User: The target is a PaaI family thioesterase from Brevibacterium, possibly one domain of it: MIRKYRPVHGGAHVVIAESLASLHSYFISGRPVVGVDLNATHVRAAKDGHVHATATLNHHGRTMINHEVRMTDDEGRLLSIVRITNMVLGAKR

The starting binder is a nanobody: EVQLVESGGGLVQAGESLRLSCAASGSISGIKVAGWYRQPPGKQREGVAAINIDGLIIYAESVKGRFAISKANAKNTVYLQMNSLRPEDTAVYYCKVARGGRNYWGQGTQVTVSS

Modelled complex:
Amino acid sequence: MIRKYRPVHGGAHVVIAESLASLHSYFISGRPVVGVDLNATHVRAAKDGHVHATATLNHHGRTMINHEVRMTDDEGRLLSIVRITNMVLGAKR
Amino acid sequence: EVQLVESGGGLVQAGESLRLSCAASGSISGIKVAGWYRQPPGKQREGVAAINIDGLIIYAESVKGRFAISKANAKNTVYLQMNSLRPEDTAVYYCKVARGGRNYWGQGTQVTVSS
């Protein structure tokens, strides 16, 4: 899934990516989630234009959901990669 | 406490539109996510669309481009605009909000799309 954002510094990339991953985790699990792990690599500074965030679902377990979010510029160049693990609250074994 | 009331369901023909409303009673401040789910006849409940406090939106692939979720914070209301309806969209539609680690569900509104 893809969302467009204004140019922002790398710390904002993490906030955007976690929000997108958490919303998708909530959507597919139907339950509240919490972030339990996050890893970010910032490889290019953002310039003018928009930042595009694309979330890919890597794993959808009963209790753990993992996404990779790629942040790209208007030319498709990679700015950041963020991986997020959410835990589904109240999931039964 | 949050109580949710859905409205706007009904019987329509394929290709027509409906707009669902979900009015929340009580304060909706602190609502992190609001969304719409549906339960087709004889099937399990499935997600349709969700919107978070920052306005980030997600759709099920089957409704993308046809349905639009929105909210009016001043009216404590979440909407689902459903365009180009198909018989497969027939279901009971439920509003859902998440606040304080809890989910709150509405009672549901029936949408029936005839061919």

What is the site?

Reply: It centres on the target's helical residues Ile16, Ser19, Leu20, Leu23, His24, Tyr26 and Phe27, flanked by strand residues Met1, Arg3 and Tyr5 and loop residues Gly30, Arg31 and Pro32. Numbering is sequential along each chain, not an antibody scheme. All structures and binding effects here are computed, not measured.

User: The first variant makes L56V and I57L in CDR2. Leu56 packs against the target's Arg3, Ser19, Leu20 and Leu23, while Ile57 grazes Arg3 and Leu23. True or false: predicted binding changes very little.

Reply: True, so the starting design remains the running best. Val56 keeps the target's Leu20 and Leu23, and Leu57 stays peripheral. Covering those leucines may be enough for position 56.

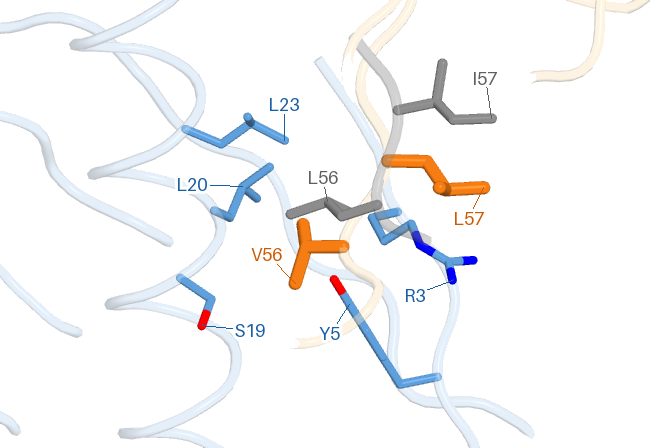
L56V and I57L by the target's Arg3, Leu20 and Leu23, with old side chains gray, new ones orange and target residues blue. Each close-up shows one of several predicted models, with close polar atoms joined by dashes; some don't hold up in repeat predictions, and the text doesn't count them.

User: Ala50 in CDR2 lightly touches the target's Leu23 and Phe27. Characterise the predicted outcome of A50H.

Reply: Impaired binding. No reliable pose emerges, so the new contacts are unknown. A bulky, polar ring may fit poorly beside these hydrophobic residues.

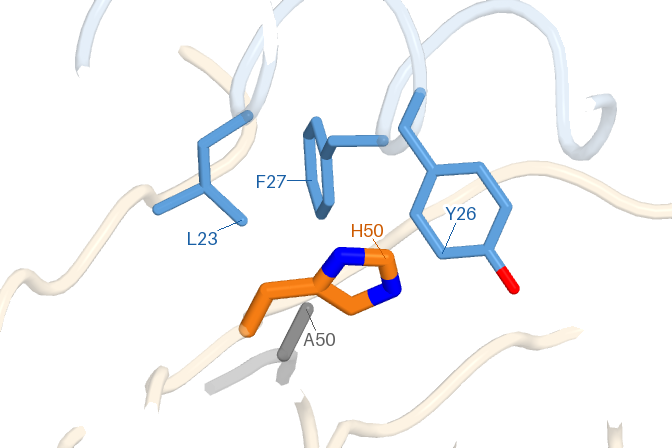
A50H with the target's Leu23, Tyr26 and Phe27.

User: Lys96 in CDR3 lies against the target's Tyr26 and hydrogen-bonds to its Gly30 backbone. Rate K96V: helps, hurts or neutral?

Reply: It helps greatly in the prediction and becomes the running best. Val96 only brushes Tyr26, but the binder's framework Tyr37 now hydrogen-bonds to the target's backbone at Tyr26 and Phe27 and rests on Gly30. Removing the long, charged lysine probably lets Tyr37 settle against the end of the helix.

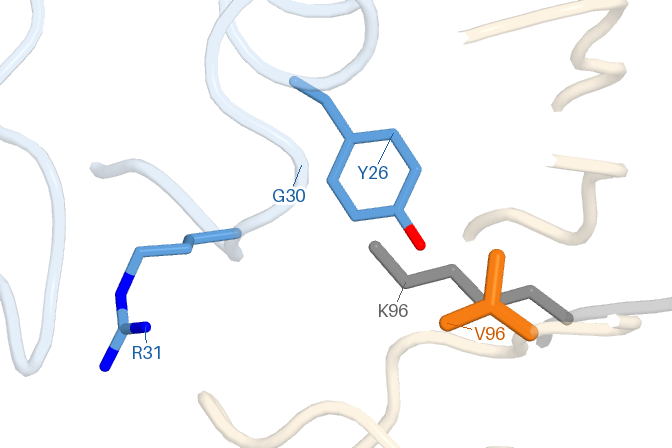
K96V with the target's Tyr26, Gly30 and Arg31.

User: Also in CDR3, Val97 grazes the target's Tyr26 and Ala98 packs against it. Is a variant with V97H and A98V predicted to be the better binder?

Reply: No, it is predicted comparable and is not kept. His97 makes no lasting contact, Val98 reaches the target's Tyr26 and Pro32, and the binder's Val33 picks up Leu23. The contacts don't explain why this extra packing brings no gain.

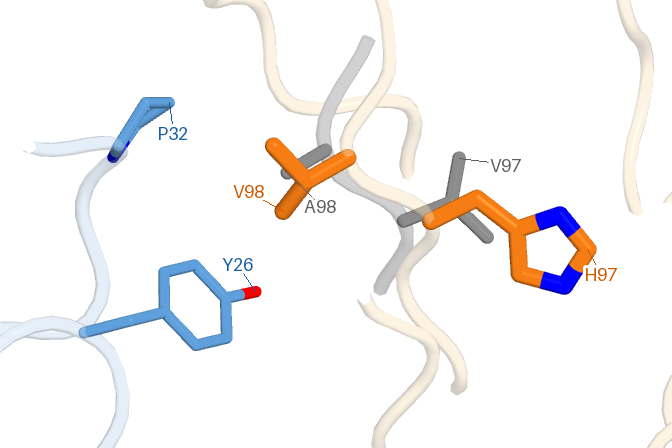
V97H and A98V with the target's Tyr26 and Pro32.

User: In the running best, Val33 in CDR1 touches the target's Tyr26, and Ile58 in CDR2 covers Met1, Leu23, His24 and Phe27. Assess whether V33I with I58V is likely to gain or lose affinity.

Reply: It is predicted to gain, and both mutations carry forward. Ile33 spans the target's Leu23 and Tyr26, while Val58 gives up only His24. The hydrophobic fit around Leu23 may be better, though this variant cannot separate the two mutations.

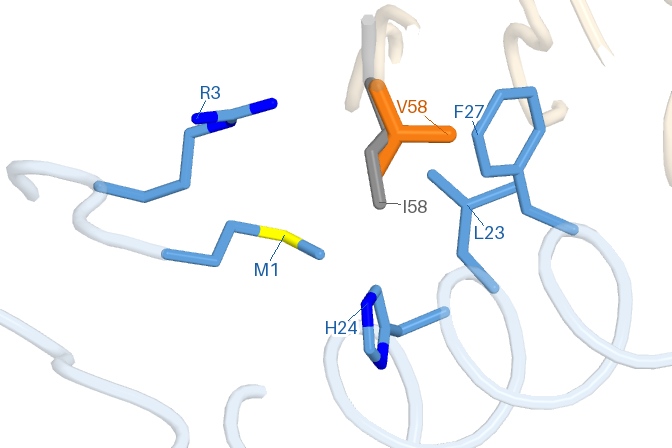
I58V with the target's Met1, Leu23, His24 and Phe27.

User: Leu56 now contacts the target's Arg3, Ser19 and Leu20. Asn103 in CDR3 packs against Tyr26 and Pro32 and hydrogen-bonds to Tyr26 and the Gly30 backbone. Would you expect L56Y with N103L to help engagement?

Reply: No, the pair is predicted to hinder it severely. Tyr56 loses the target's Arg3, and Leu103 lies against Tyr26, Arg31 and Pro32 without hydrogen bonds. The binder's Asn52 and Asp54 gain bonds to Ser19, apparently too little to compensate. Losing the amide is a plausible cause, but the tyrosine's bulk could contribute.

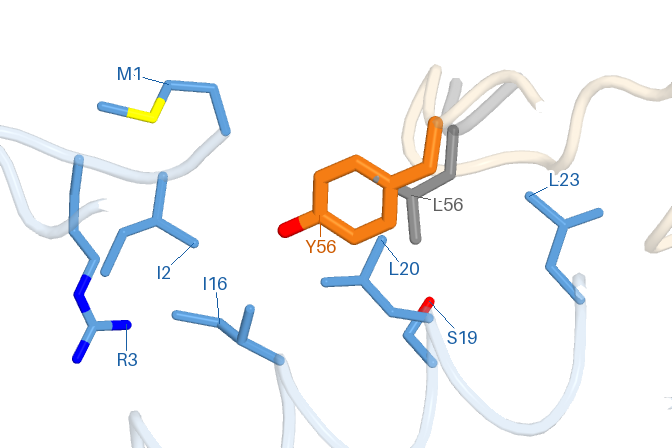
L56Y with the target's Arg3, Ser19, Leu20 and Leu23.

User: Asn52 in CDR2 rests on the target's Leu23. True or false: compared with the running best, N52L changes predicted binding very little.

Reply: False; predicted binding deteriorates sharply, with no dependable pose. Leucine might seem a natural partner for Leu23, but asparagine's small, polar side chain may be needed to fit here or to shape CDR2.

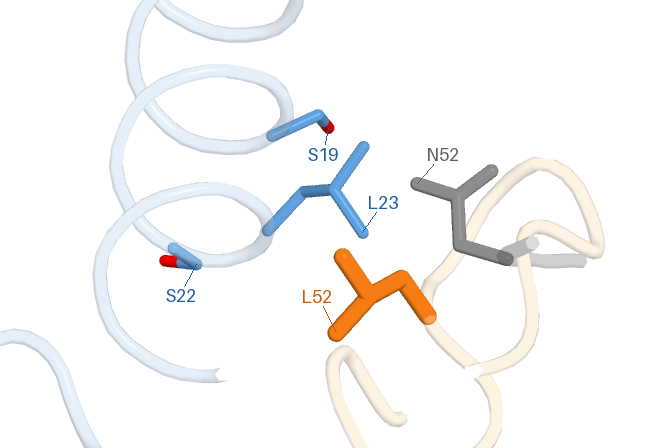
N52L with the target's Ser19, Ser22 and Leu23.

User: In CDR3, Arg102 skims the target's Pro32, and Asn103 has its packing and its bonds to Tyr26 and Gly30. Characterise the predicted outcome of R102L with N103W.

Reply: Badly impaired binding, and the binder cannot be placed with confidence. Tryptophan is unlikely to reproduce the compact amide's hydrogen bonds, though losing the arginine may also matter.

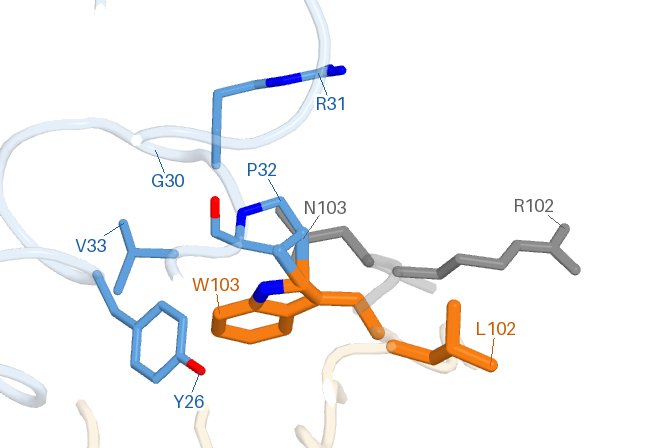
R102L and N103W with the target's Tyr26, Gly30 and Pro32.

User: Asp54 in CDR2 just reaches the target's Ser19, and Ala98 sits against Tyr26. Rate D54L with A98L: helps, hurts or neutral?

Reply: The pair is predicted to help and gives the new running best. Leu98 covers the target's Tyr26 and Pro32, while the binder's Asn103 lets go of Pro32. Leu54 only brushes Arg3 and Ser19. Burying leucine between two rings is an appealing explanation, but removing the aspartate's charge could also count.

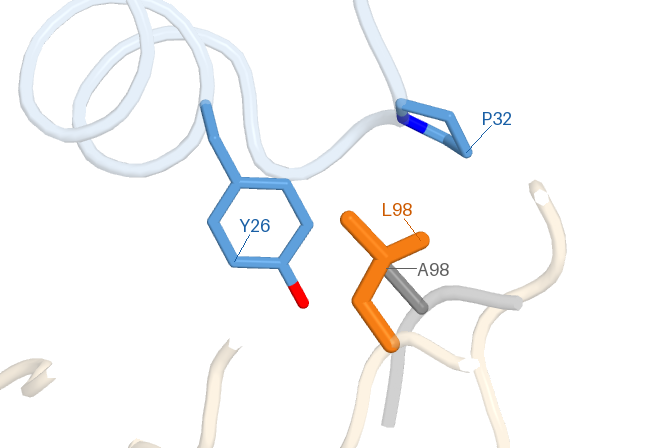
A98L with the target's Tyr26 and Pro32.

User: With Leu98 against the target's Tyr26 and Pro32, is the L98N variant predicted to be the better binder?

Reply: No, it is predicted worse. Asn98 keeps Tyr26 but loses Pro32. The two side chains are similar in size, so this spot seems to prefer a nonpolar surface.

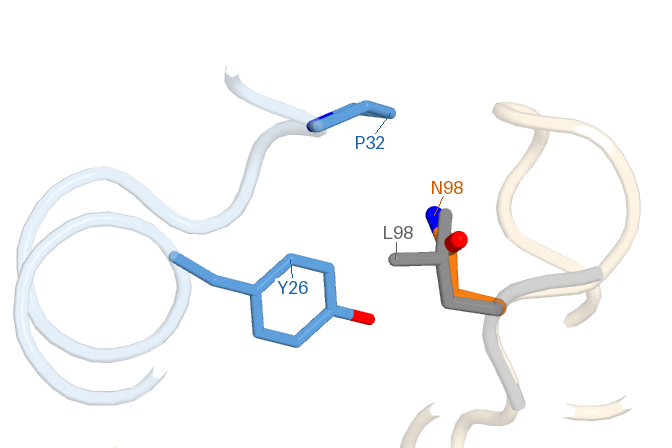
L98N with the target's Tyr26 and Pro32.

User: Leu56 currently touches the target's Arg3, Tyr5, Ser19 and Leu20, and Val58 touches Met1, Leu23, His24 and Phe27. Assess whether L56I with V58T is likely to gain or lose affinity.

Reply: Likely neither; predicted affinity holds, and the running best stays. Ile56 trades the target's Arg3 and Tyr5 for Leu23, and Thr58 loses only His24. Both positions seem to tolerate compact, branched substitutes.

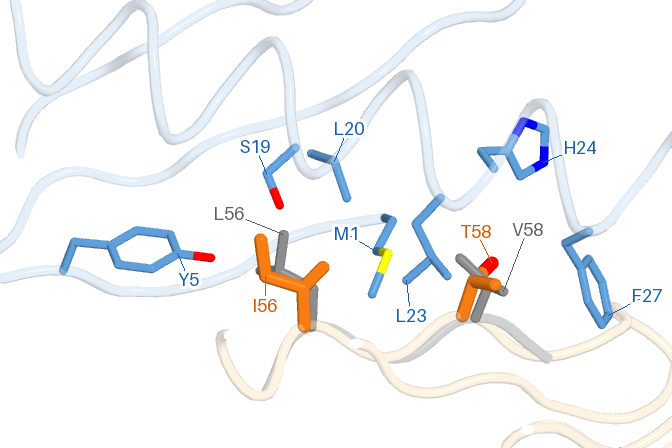
L56I and V58T with the target's Met1, Leu20, Leu23 and Phe27.

User: Back at Leu98, which covers the target's Tyr26 and Pro32, would you expect L98W to help engagement?

Reply: No, it is predicted to hinder it. Trp98 keeps both partners and adds the target's Val33, and the binder's Asn103 regains Pro32. The contacts don't account for the loss, though the large ring may strain the fit.

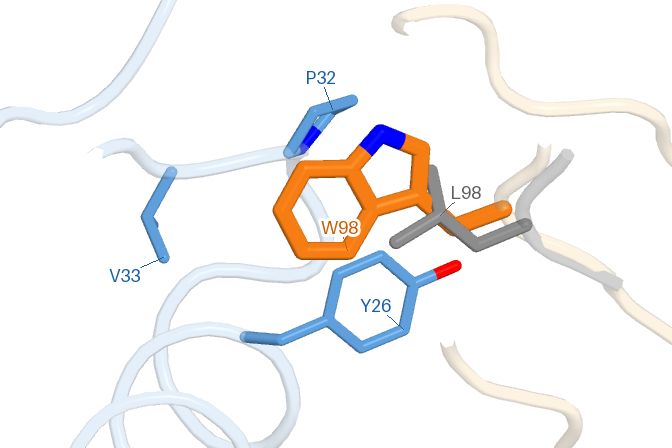
L98W with the target's Tyr26, Pro32 and Val33.

User: Asn103 lies against the target's Tyr26 and hydrogen-bonds to it and to the Gly30 backbone. True or false: N103T changes predicted binding very little.

Reply: False; predicted binding deteriorates. Thr103 still bonds to Tyr26 but loses the packing and the Gly30 bond. Since this mutation comes alone, it suggests that polarity is not enough and that the amide's reach matters.

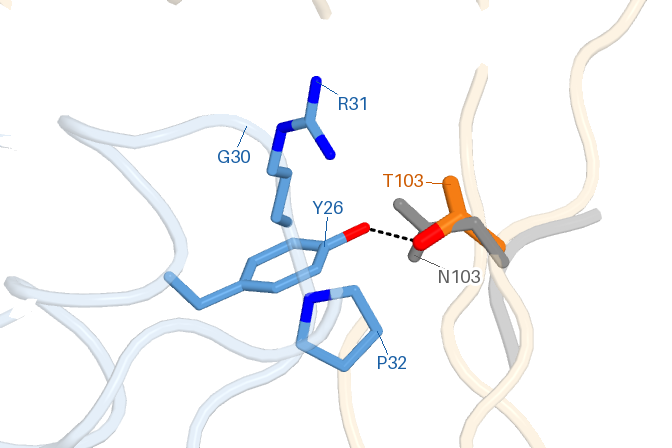
N103T with the target's Tyr26, Gly30 and Pro32.

User: Leu98 covers the target's Tyr26 and Pro32, and Asn103 bridges Tyr26 and Gly30. Characterise the predicted outcome of L98I with N103G.

Reply: Heavily impaired binding. Ile98 keeps the same partners and the binder's Tyr37 adds packing against Tyr26, but Gly103 merely skims Pro32. The missing hydrogen bonds and a looser CDR3 are likely causes, although isoleucine's different shape cannot be excluded.

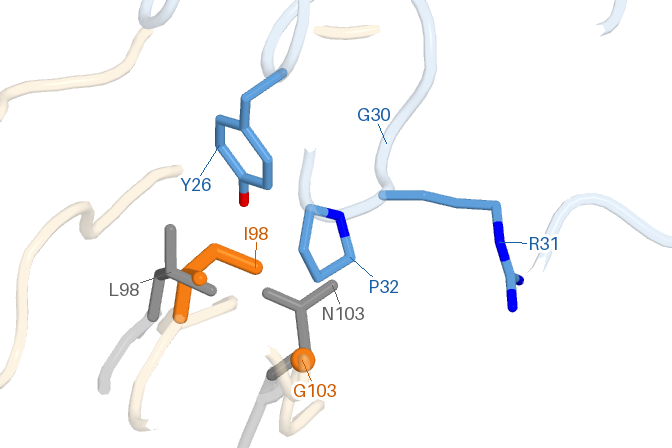
L98I and N103G with the target's Tyr26, Gly30 and Pro32.

User: Ile51 in CDR2 grazes the target's Leu23, and Asn103 bonds to Tyr26 and Gly30. Rate I51F with N103D: helps, hurts or neutral?

Reply: The pair is predicted to hurt. Phe51 remains marginal. Asp103 bonds to the target's Tyr26 and packs against it and Pro32, but loses Gly30. The binder's Tyr37 and Ala50 gain Phe27, while Val58 loses His24. Aspartate lacks the amide's hydrogen-bond donor, which could explain the broken backbone bond, though Phe51 may share the blame.

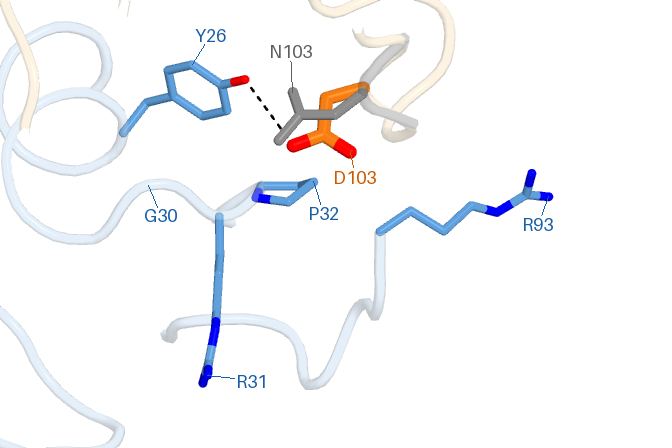
N103D with the target's Tyr26, Gly30, Arg31 and Pro32.

User: The binder's Ile33 spans the target's Leu23 and Tyr26. Is the I33V reversion predicted to be the better binder?

Reply: No, it is predicted comparable, so Ile33 stays. Valine reaches the same residues. This hints that I58V supplied the earlier paired gain, although the binder has changed since then.

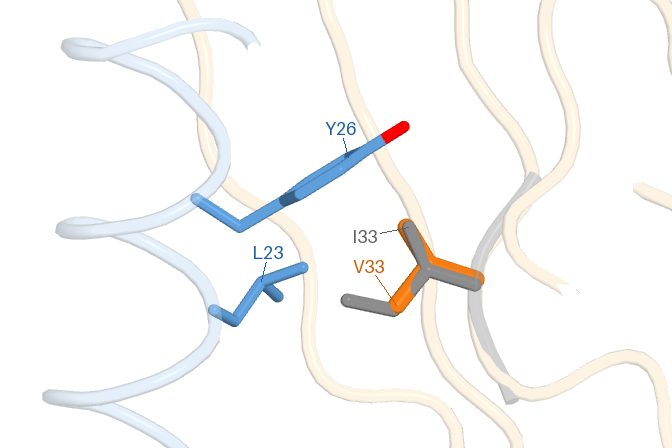
I33V with the target's Leu23 and Tyr26.

User: Leu56 contacts the target's Arg3, Tyr5, Ser19 and Leu20, and Leu98 contacts Tyr26 and Pro32. Assess whether L56W with L98F is likely to gain or lose affinity.

Reply: It is predicted to lose affinity. Trp56 shifts to the target's Ile16 and Leu20, Phe98 keeps leucine's partners, and the binder's Asn52 gains a hydrogen bond to Ser19. Either ring may be too bulky, which would fit the earlier aromatic variants at both positions.

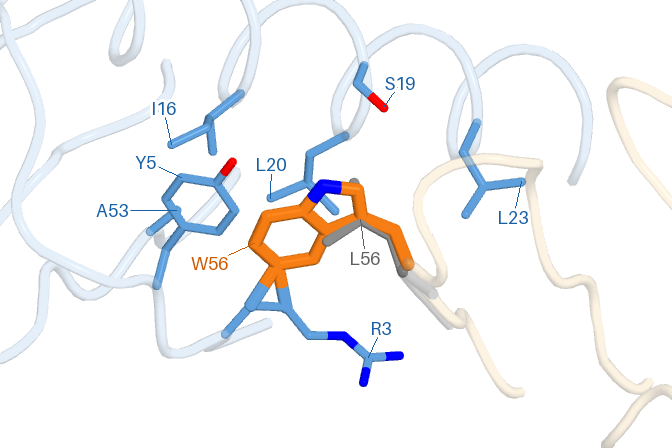
L56W with the target's Arg3, Tyr5, Ile16, Ser19 and Leu20.

User: Which design is best overall?

Reply: The one carrying V33I, D54L, I58V, K96V and A98L. It is predicted to bind far better than the start, with a confidently modelled interface.

Its sequence is: EVQLVESGGGLVQAGESLRLSCAASGSISGIKIAGWYRQPPGKQREGVAAINILGLIVYAESVKGRFAISKANAKNTVYLQMNSLRPEDTAVYYCVVLRGGRNYWGQGTQVTVSS

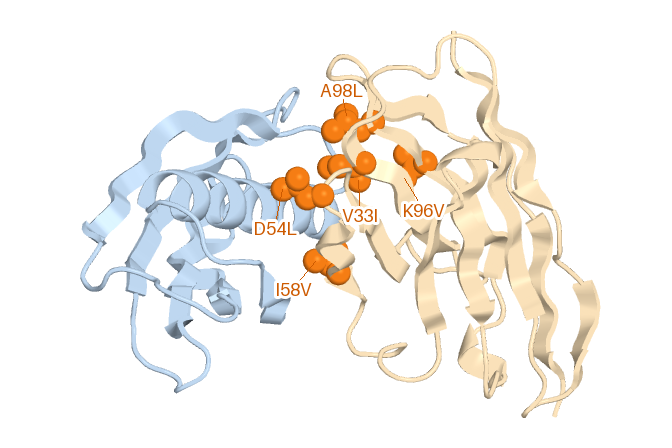
The final complex, with the target pale blue, the binder pale orange and side chains that differ from the start as orange spheres.

User: What does this target want from a binder?

Reply: The predictions favor compact hydrophobic side chains along the target's helix, supported by specific hydrogen bonds. On the binder, that means isoleucine or valine at 33 over Leu23 and Tyr26, leucine or a similar aliphatic residue at 56 over Leu20, and valine at 58 over Met1, Leu23 and Phe27. Leucine at 98 suits Tyr26 and Pro32. Leu54 arrived with it, and its own value is unresolved.

For polar contacts, they favor Asn103 bridging the target's Tyr26 and Gly30, and Tyr37 bonding to the backbone of Tyr26 and Phe27, which valine in place of lysine at 96 appears to allow. The binder's Gly55 backbone also bonds to the target's Arg3.

They disfavor histidine at 50, leucine in place of Asn52, and asparagine or tryptophan at 98. Aromatic rings at 56 also look unfavorable, though they appear only in paired mutations. Every variant that replaces Asn103 is predicted to bind worse, so that amide is worth keeping.